# Side-chain substitutions in a nanobody against a DUF4265 domain-containing protein

Target, a bacterial DUF4265 domain-containing protein: MEIVSFISIQDDPPDLILSFALWQADLDDIRSLILMRTPEYEVFLYESERGVRVSDEAWLNEEDHMLKKIEFDDDLVRIITNHHQFELDLRKVDKEEIEQAKNFLKKMNFDNCFEIQIR

Starting nanobody, numbered sequentially along the chain: EVQLVESGGGLVQPGGSLRLSCAASRFNIIDYQMYWVRQAPGKGLEWVSEISPGEGYTKYPDSVKGRFTISRDNAKNTLYLQMNSLRPEDTAVYYCAALTWEEFRGVLGTPKLYRGQGTLVTVSS

Here is the predicted structure of the unmutated complex.
Amino acid sequence: MEIVSFISIQDDPPDLILSFALWQADLDDIRSLILMRTPEYEVFLYESERGVRVSDEAWLNEEDHMLKKIEFDDDLVRIITNHHQFELDLRKVDKEEIEQAKNFLKKMNFDNCFEIQIR
Amino acid sequence: EVQLVESGGGLVQPGGSLRLSCAASRFNIIDYQMYWVRQAPGKGLEWVSEISPGEGYTKYPDSVKGRFTISRDNAKNTLYLQMNSLRPEDTAVYYCAALTWEEFRGVLGTPKLYRGQGTLVTVSS
């Protein structure tokens, strides 16, 4: 279970970027889990590269990790990719930031390339 | 900063031929996935050819396959598009383009498309 300090949104055309800032208590530092998409350029990408790419700063041997599902359940969010699953604790995140993140995820999901569940 | 300059556009009759050129500077085209893309009036960008880095494998959509040929001259750092059997629906502004991946916090980030100002091709009788 990763503790989220804050959520960052970068809506800077042509890029859509949403980041979870994961607190690393033993390092006194932030590690980012980054969701990103560039819809305008997807026509130039292989089909397996289209959609929301998920990147974790801790990964040393990065492969294409594509978002499959994101689930909000109270103060918990679960992020499911084709290779990994993350469980994030949002209790320290401002409620307004969480709502803004949900709305931005819907914008990223304009073509239903991943599943959103909100409980 | 990367520069791409397209040339060779013009007015041509249906069934005619035209050769487009793209002079690249400040990067080597052999190292990148290179494209010709086009934009017809009121339409989005359409990919019409690509050539892979290094070995130079080429690919075309069905709409131009057999009529268009992408090539490059690495010594001149120049990309070409040979267009044969031109049709009125080929009328568009044609762009030379390079696809790159910008790093974000030390990991592979978002794709970036570099293109020039384009060259107009008009196919009309």
């Amino acid at each position: 279970m990763e503790i989220v300090s804050f959520i960052s949104i970068q809506d800077d055309p042509p890029d859509l970027i949403l980041s979870f800032a994961l607190w690393q208590a033993d390092l006194d530092d932030i590690r980012s889990l980054i969701l990103m998409r560039t819809p305008e350029y997807e026509v130039f990408l292989y089909e397996s590269e289209r959609g929301v790419r998920v990147s974790d700063e801790a990964w040393l041997n990065e492969e294409d990790h594509m978002l499959k599902k994101i689930e909000f359940d109270d103060d918990l969010v679960r992020i499911i990719t084709n290779h990994h699953q993350f469980e994030l604790d949002l209790r320290k995140v401002d409620k307004e930031e969480i709502e803004q993140a949900k709305n931005f995820l819907k914008k990223m999901n304009f073509d239903n390339c991943f599943e959103i569940q909100i409980r | 900063e990367v520069q791409l300059v397209e040339s060779g556009g013009g007015l041509v009759q249906p069934g005619g031929s035209l050769r487009l050129s793209c002079a690249a500077s400040r990067f080597n085209i052999i190292d990148y996935q290179m494209y010709w893309v086009r934009q017809a009036p009121g339409k989005g960008l359409e990919w019409v050819s690509e050539i892979s880095p290094g070995e130079g494998y080429t690919k075309y959509p069905d709409s131009v396959k057999g009529r268009f040929t992408i090539s490059r001259d690495n010594a001149k750092n120049t990309l070409y598009l040979q267009m044969n059997s031109l049709r009125p629906e080929d009328t568009a502004v044609y762009y030379c383009a390079a696809l790159t991946w910008e790093e974000f916090r030390g990991v592979l980030g978002t794709p970036k498309l570099y293109r020039g100002q384009g060259t107009l091709v008009t196919v009309s009788s």

All structures and binding effects described here, however plausible, were computed rather than measured.

## Round 1: L113F

With L113F installed in CDR3, the nanobody was predicted to be an inferior binder. Leucine had rested against target Y41 and F44, whereas the phenylalanine variant could not be placed reliably. The starting design remained the template, the best design so far and the basis for the next substitution.

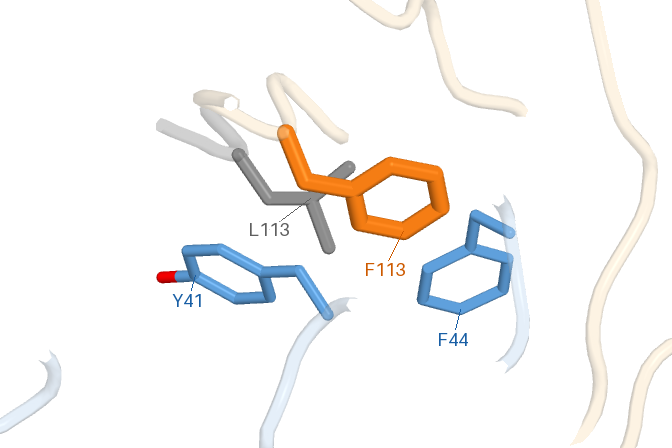
L113F beside target Y41 and F44, with the old side chain gray, the new one orange and target residues blue. These views use one predicted model apiece and draw its polar contacts as dashes; the discussion ignores those that don't recur across predictions.

## Round 2: L113W

Introduced into the template, L113W produced a loss in predicted binding. Again no dependable pose emerged. The space beside target Y41 and F44 may have suited a branched aliphatic side chain better than a bulky ring, and leucine stayed.

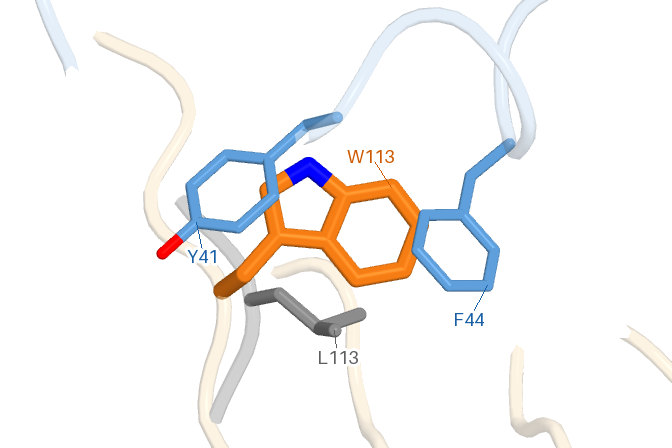
L113W laid onto the earlier design's pose, with target Y41 and F44.

## Round 3: Q33R

When Q33R was introduced in CDR1, the modelled complex was far tighter. Glutamine had made no lasting contact. Arginine hydrogen-bonded to the backbone of target F44, lay against Y46 and formed a salt bridge with E49, probably helped by its reach and positive charge. Binder L99, W101 and V107 also gained contacts with target L45, E49 and S55, respectively. This variant became the template.

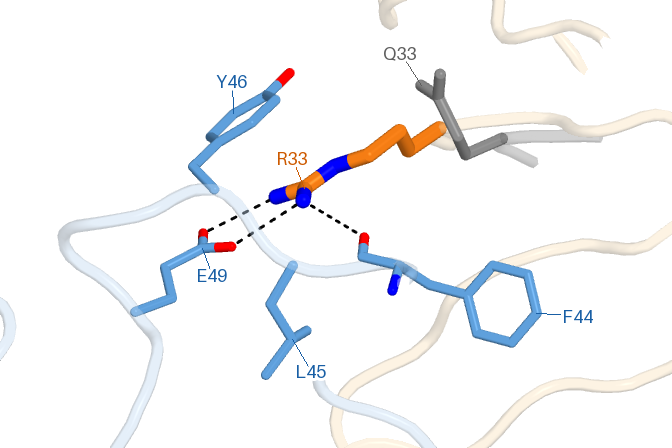
Q33R with target F44, L45, Y46 and E49.

## Round 4: R33N

With R33N, the nanobody was expected to bind far less avidly. Asparagine, short and neutral, kept none of arginine's contacts with target F44, Y46 and E49. A hydrogen bond from the backbone of binder L108 to target S55 also disappeared.

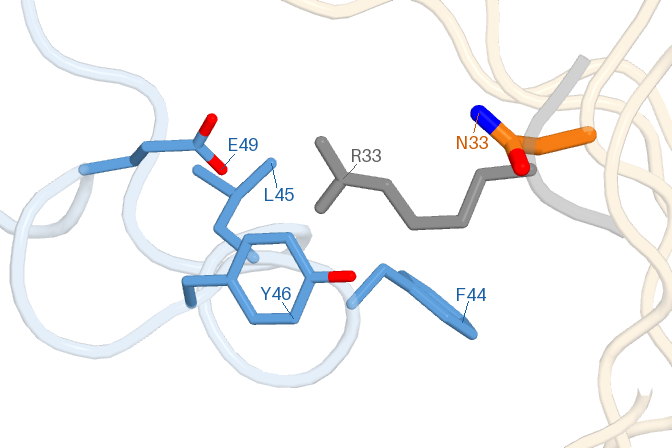
R33N beside target F44, L45, Y46 and E49.

## Round 5: R33K

The R33K variant, set against the template, was a far weaker binder in the predictions. Lysine preserved the hydrogen bond to the target F44 backbone but lost Y46 and E49. Binder W101 also left target E49, although binder L99 and R105 picked up target F44 and S32. Positive charge alone seemed insufficient without arginine's longer reach and flat guanidinium group.

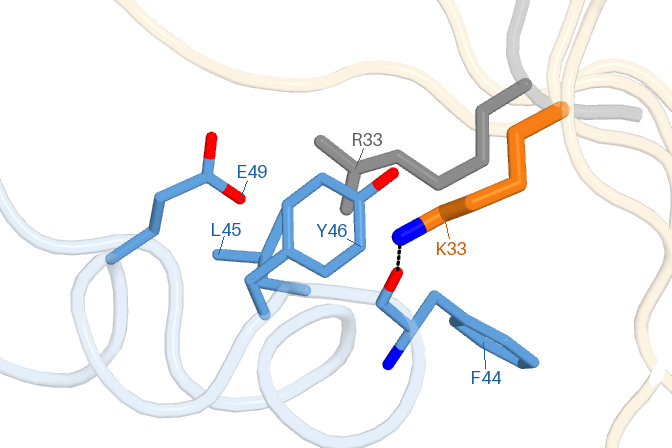
R33K near target F44, L45, Y46 and E49.

## Round 6: G109I

With G109I installed in CDR3, the computed binding was poorer. Glycine had only grazed target M36 and R53, and isoleucine merely brushed R53. Meanwhile binder L108 lost its backbone hydrogen bond to target S55, and binder T110 came away from target D15. The loop may have needed glycine's backbone freedom to position these neighbours.

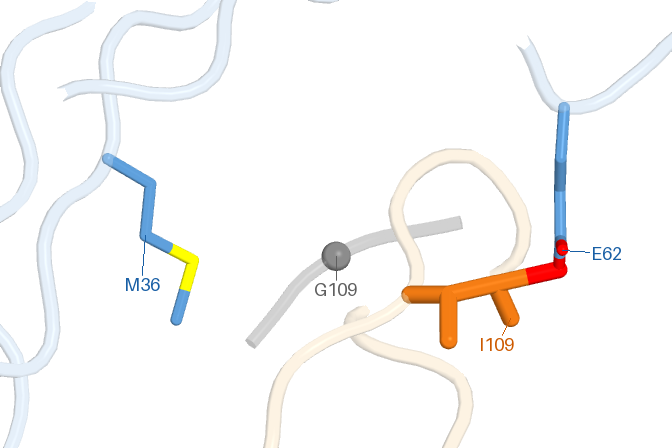
G109I with target M36 and E62.

## Round 7: K112R

Introduced into the template, the CDR3 substitution K112R produced a gain in predicted binding. Arginine retained lysine's salt bridge with target D15 and additionally leaned on P14. That extra packing plausibly outweighed the loss of contact between binder W101 and target E49. The template now carried both Q33R and K112R.

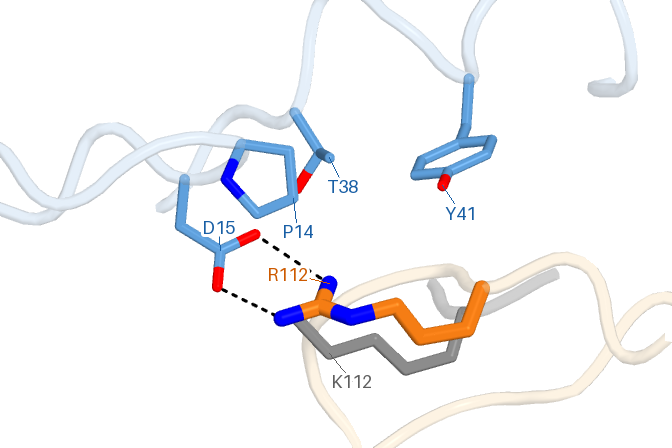
K112R with target P14, D15, T38 and Y41.

## Round 8: P111Y

When P111Y was introduced in CDR3, the modelled complex was much weaker. Proline had nestled among target T38, Y41 and L45. Tyrosine kept L45 but traded the others for R53 and E49, hydrogen-bonding to the latter, while binder E50 gained a hydrogen bond to target Y46. However, binder W101, F104 and T110 parted from target L45, I34 and D15, respectively, suggesting that the large ring disturbed the loop's fit.

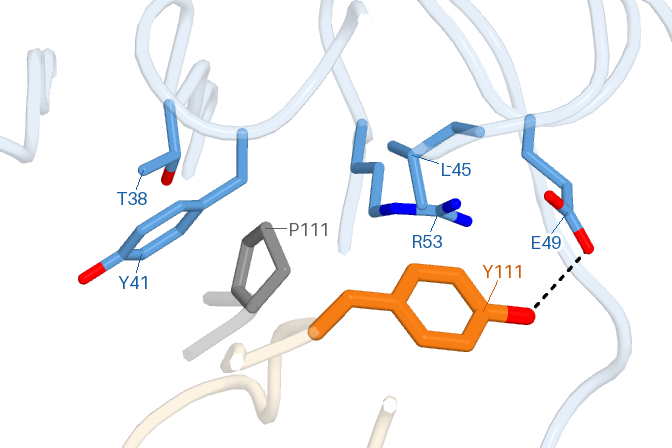
P111Y among target T38, Y41, L45, E49 and R53.

## Round 9: R33D

With R33D, the nanobody was expected to hold the target far less tightly. Aspartate gave up all of arginine's contacts, and its negative charge presumably suited the neighbourhood of target E49 poorly. A new backbone hydrogen bond from binder G109 to target R53 did not compensate.

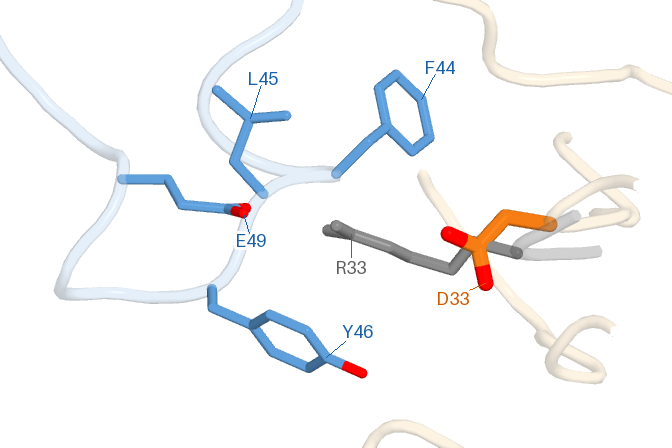
R33D with target F44, L45, Y46 and E49.

## Round 10: P111W

Set against the template, the P111W variant was predicted to be a much weaker binder. Tryptophan touched target L45 and E49, abandoning proline's contacts with T38 and Y41. Although binder R112 reached target Y41, binder W101, F104 and T110 lost the same packing as with tyrosine. Compact, rigid proline appeared to help hold CDR3 in place.

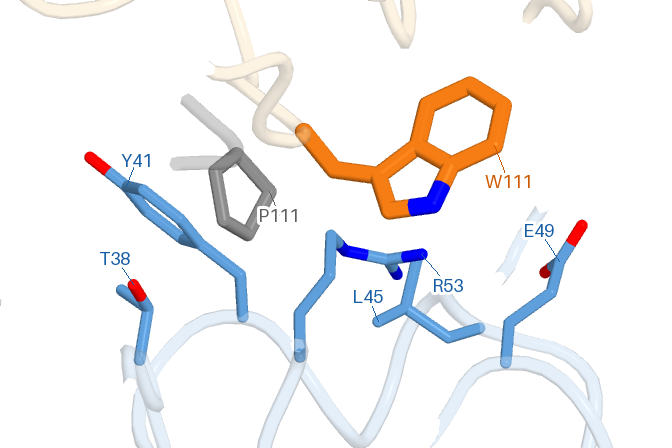
P111W among target T38, Y41, L45, E49 and R53.

## Round 11: R112I

With R112I installed, the nanobody was modelled as an inferior binder. Isoleucine only skimmed target Y41, forfeiting the packing on P14 and the salt bridge with D15, while binder F104 lost target I34. Lysine and arginine had both paired with D15, so positive charge probably mattered here.

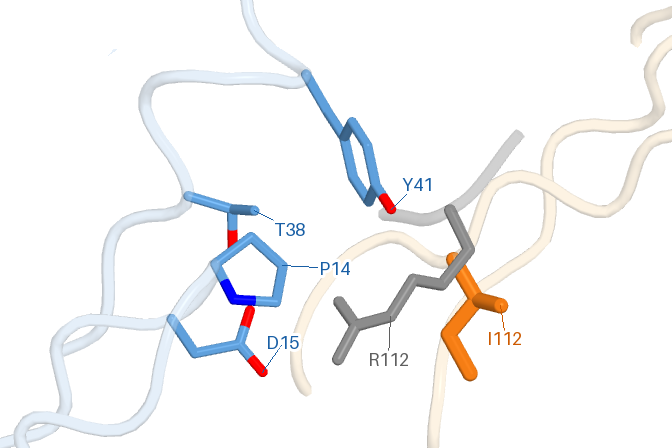
R112I beside target P14, D15, T38 and Y41.

## Round 12: W101E

Introduced into the template's CDR3, W101E produced a large loss in predicted binding. Tryptophan had lain against target L45 and R53, whereas glutamate brought a negative charge close to target E49, and the nanobody shifted. Binder F104 found target D15 and binder R105 found target Q10 and D12, but binder R33, F104 and T110 lost their links to target F44, I34 and D15, respectively. Repulsion and lost packing may both have contributed.

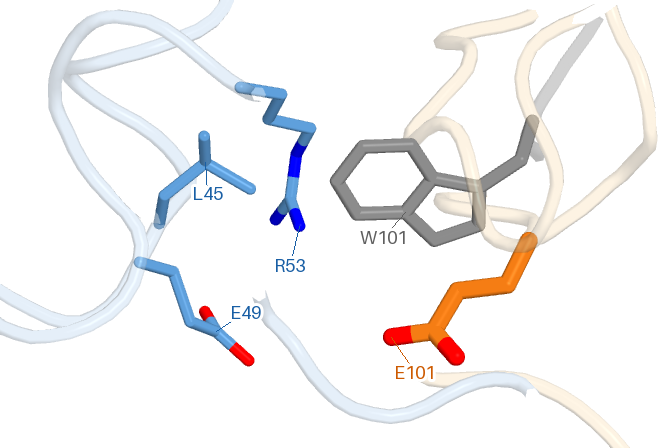
W101E with target L45, E49 and R53.

## Round 13: V107A

When V107A was introduced in CDR3, the modelled complex was about as tight as before. Valine's packing against target S55 dwindled to a light touch, while binder W101 regained target E49 and the binder G109 backbone hydrogen-bonded to target R53. Either valine contributed little or these changes balanced out. The template kept valine.

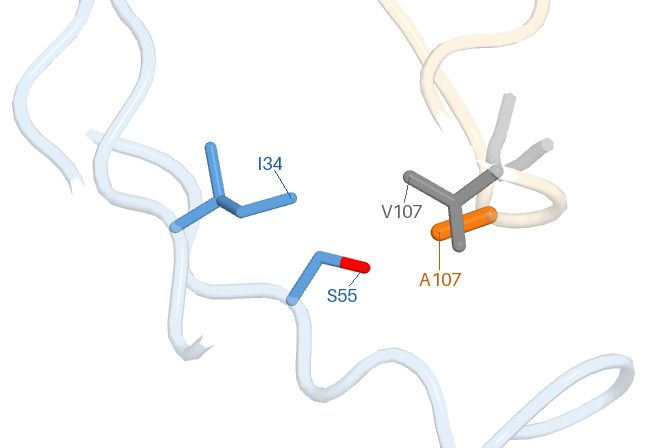
V107A near target I34 and S55.

## Round 14: E50K

With E50K in CDR2, the nanobody was expected to bind much as before. Glutamate had scarcely reached target Y46, and lysine found no stable partner, which may explain the tolerance of a reversed charge. Binder R33 lost its hydrogen bond to target F44, while the binder G109 backbone gained one to target R53. The substitution was not carried forward.

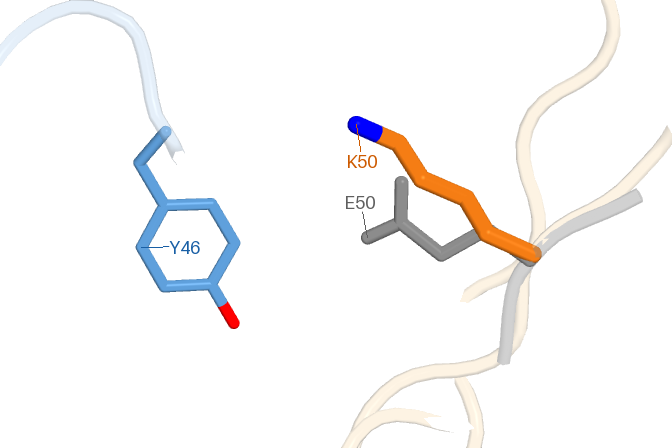
E50K beside target Y46.

## Round 15: R33Y

The R33Y variant, compared with the template, was a far weaker binder by prediction. Tyrosine lacked the charge for arginine's salt bridge with target E49, but without a trustworthy pose its contacts could not explain the result.

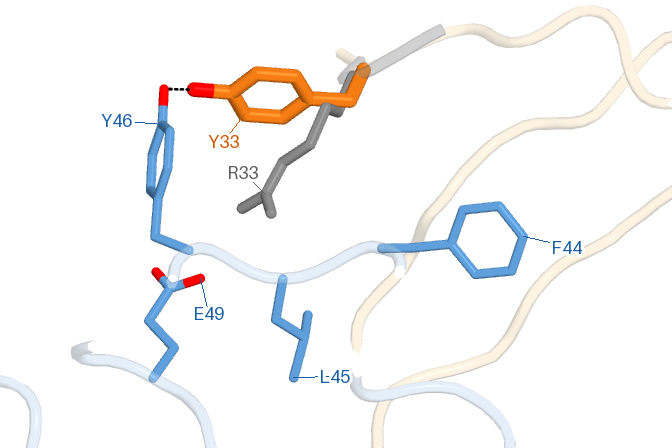
R33Y with target F44, L45, Y46 and E49.

## Round 16: R33F

With R33F installed, the computed binding was much poorer. Phenylalanine still packed against target Y46 but could supply neither the hydrogen bond to the F44 backbone nor the salt bridge with E49. Packing alone was apparently not enough.

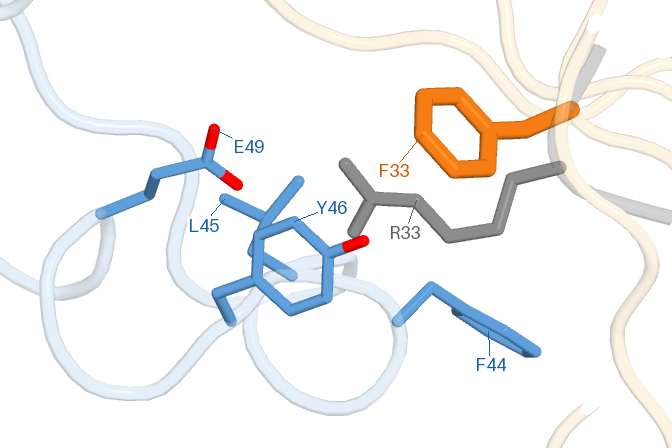
R33F beside target F44, L45, Y46 and E49.

## Round 17: R33Q

Introduced into the template, the reversion R33Q produced a large drop in predicted binding. Glutamine only brushed target Y46 and made neither of arginine's polar interactions. Arginine at binder position 33 thus remained important with R112 present.

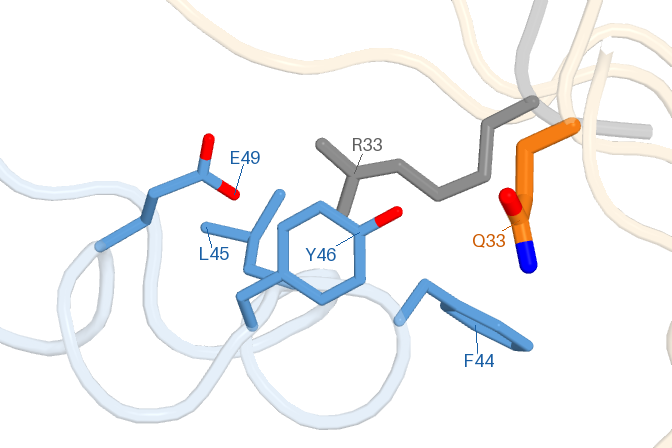
R33Q near target F44, L45, Y46 and E49.

## Round 18: L99Y

When L99Y was introduced in CDR3, the modelled complex was far weaker. Leucine had sat against target L45, and the tyrosine variant had no reliable placement. Crowding by the larger ring was a possible cause, though no contacts established it.

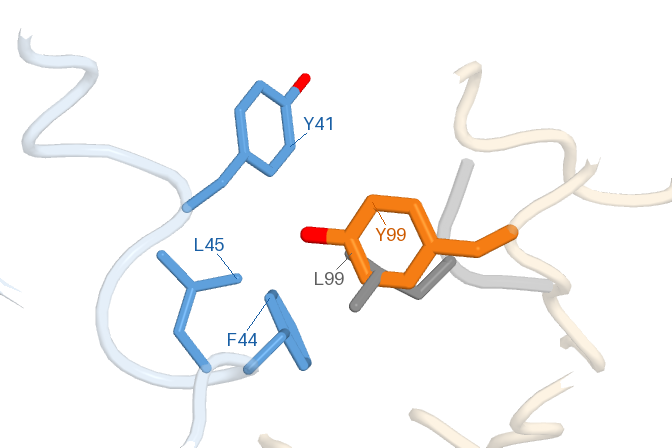
L99Y laid onto the earlier design's pose, with target Y41, F44 and L45.

## The resulting design and the target's preferences

The best design carried Q33R and K112R and was predicted to bind far better than the starting nanobody, with a confidently modelled interface.

Final sequence: EVQLVESGGGLVQPGGSLRLSCAASRFNIIDYRMYWVRQAPGKGLEWVSEISPGEGYTKYPDSVKGRFTISRDNAKNTLYLQMNSLRPEDTAVYYCAALTWEEFRGVLGTPRLYRGQGTLVTVSS

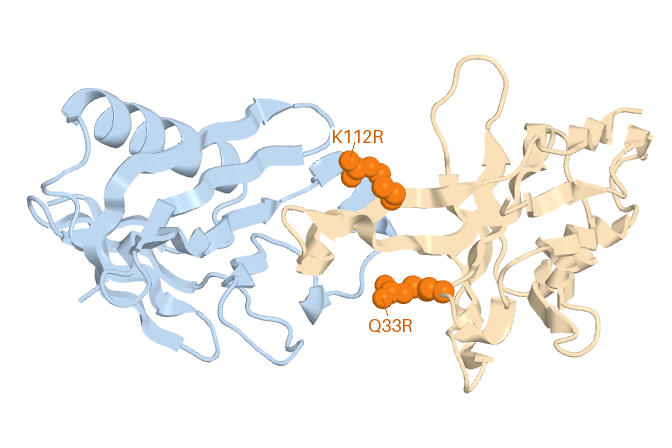
The whole final complex, with the target pale blue, the binder pale orange and the substituted side chains R33 and R112 as orange spheres.

The predictions favored arginine beside two acidic target residues. At binder position 33, it combined a salt bridge to target E49, packing on Y46 and a hydrogen bond to the F44 backbone, and every alternative tried was far worse. At binder position 112, it paired with target D15 and added packing on P14 that lysine lacked.

They also favored compact nonpolar side chains against target Y41, F44 and L45, namely binder L99, P111 and L113, along with the broad ring of binder W101 against target L45 and R53. Binder Y35, V37 and W47 surrounded target F44, while binder F104, R105 and T110 engaged the strand bearing target S32, I34 and M36, although these binder positions were never varied.

The changes to avoid, by these predictions, were aromatic rings at binder positions 99, 111 and 113, acidic side chains at 33 or 101 near target E49, and isoleucine in place of binder G109 or R112. V107A and E50K were tolerated but brought no predicted advantage.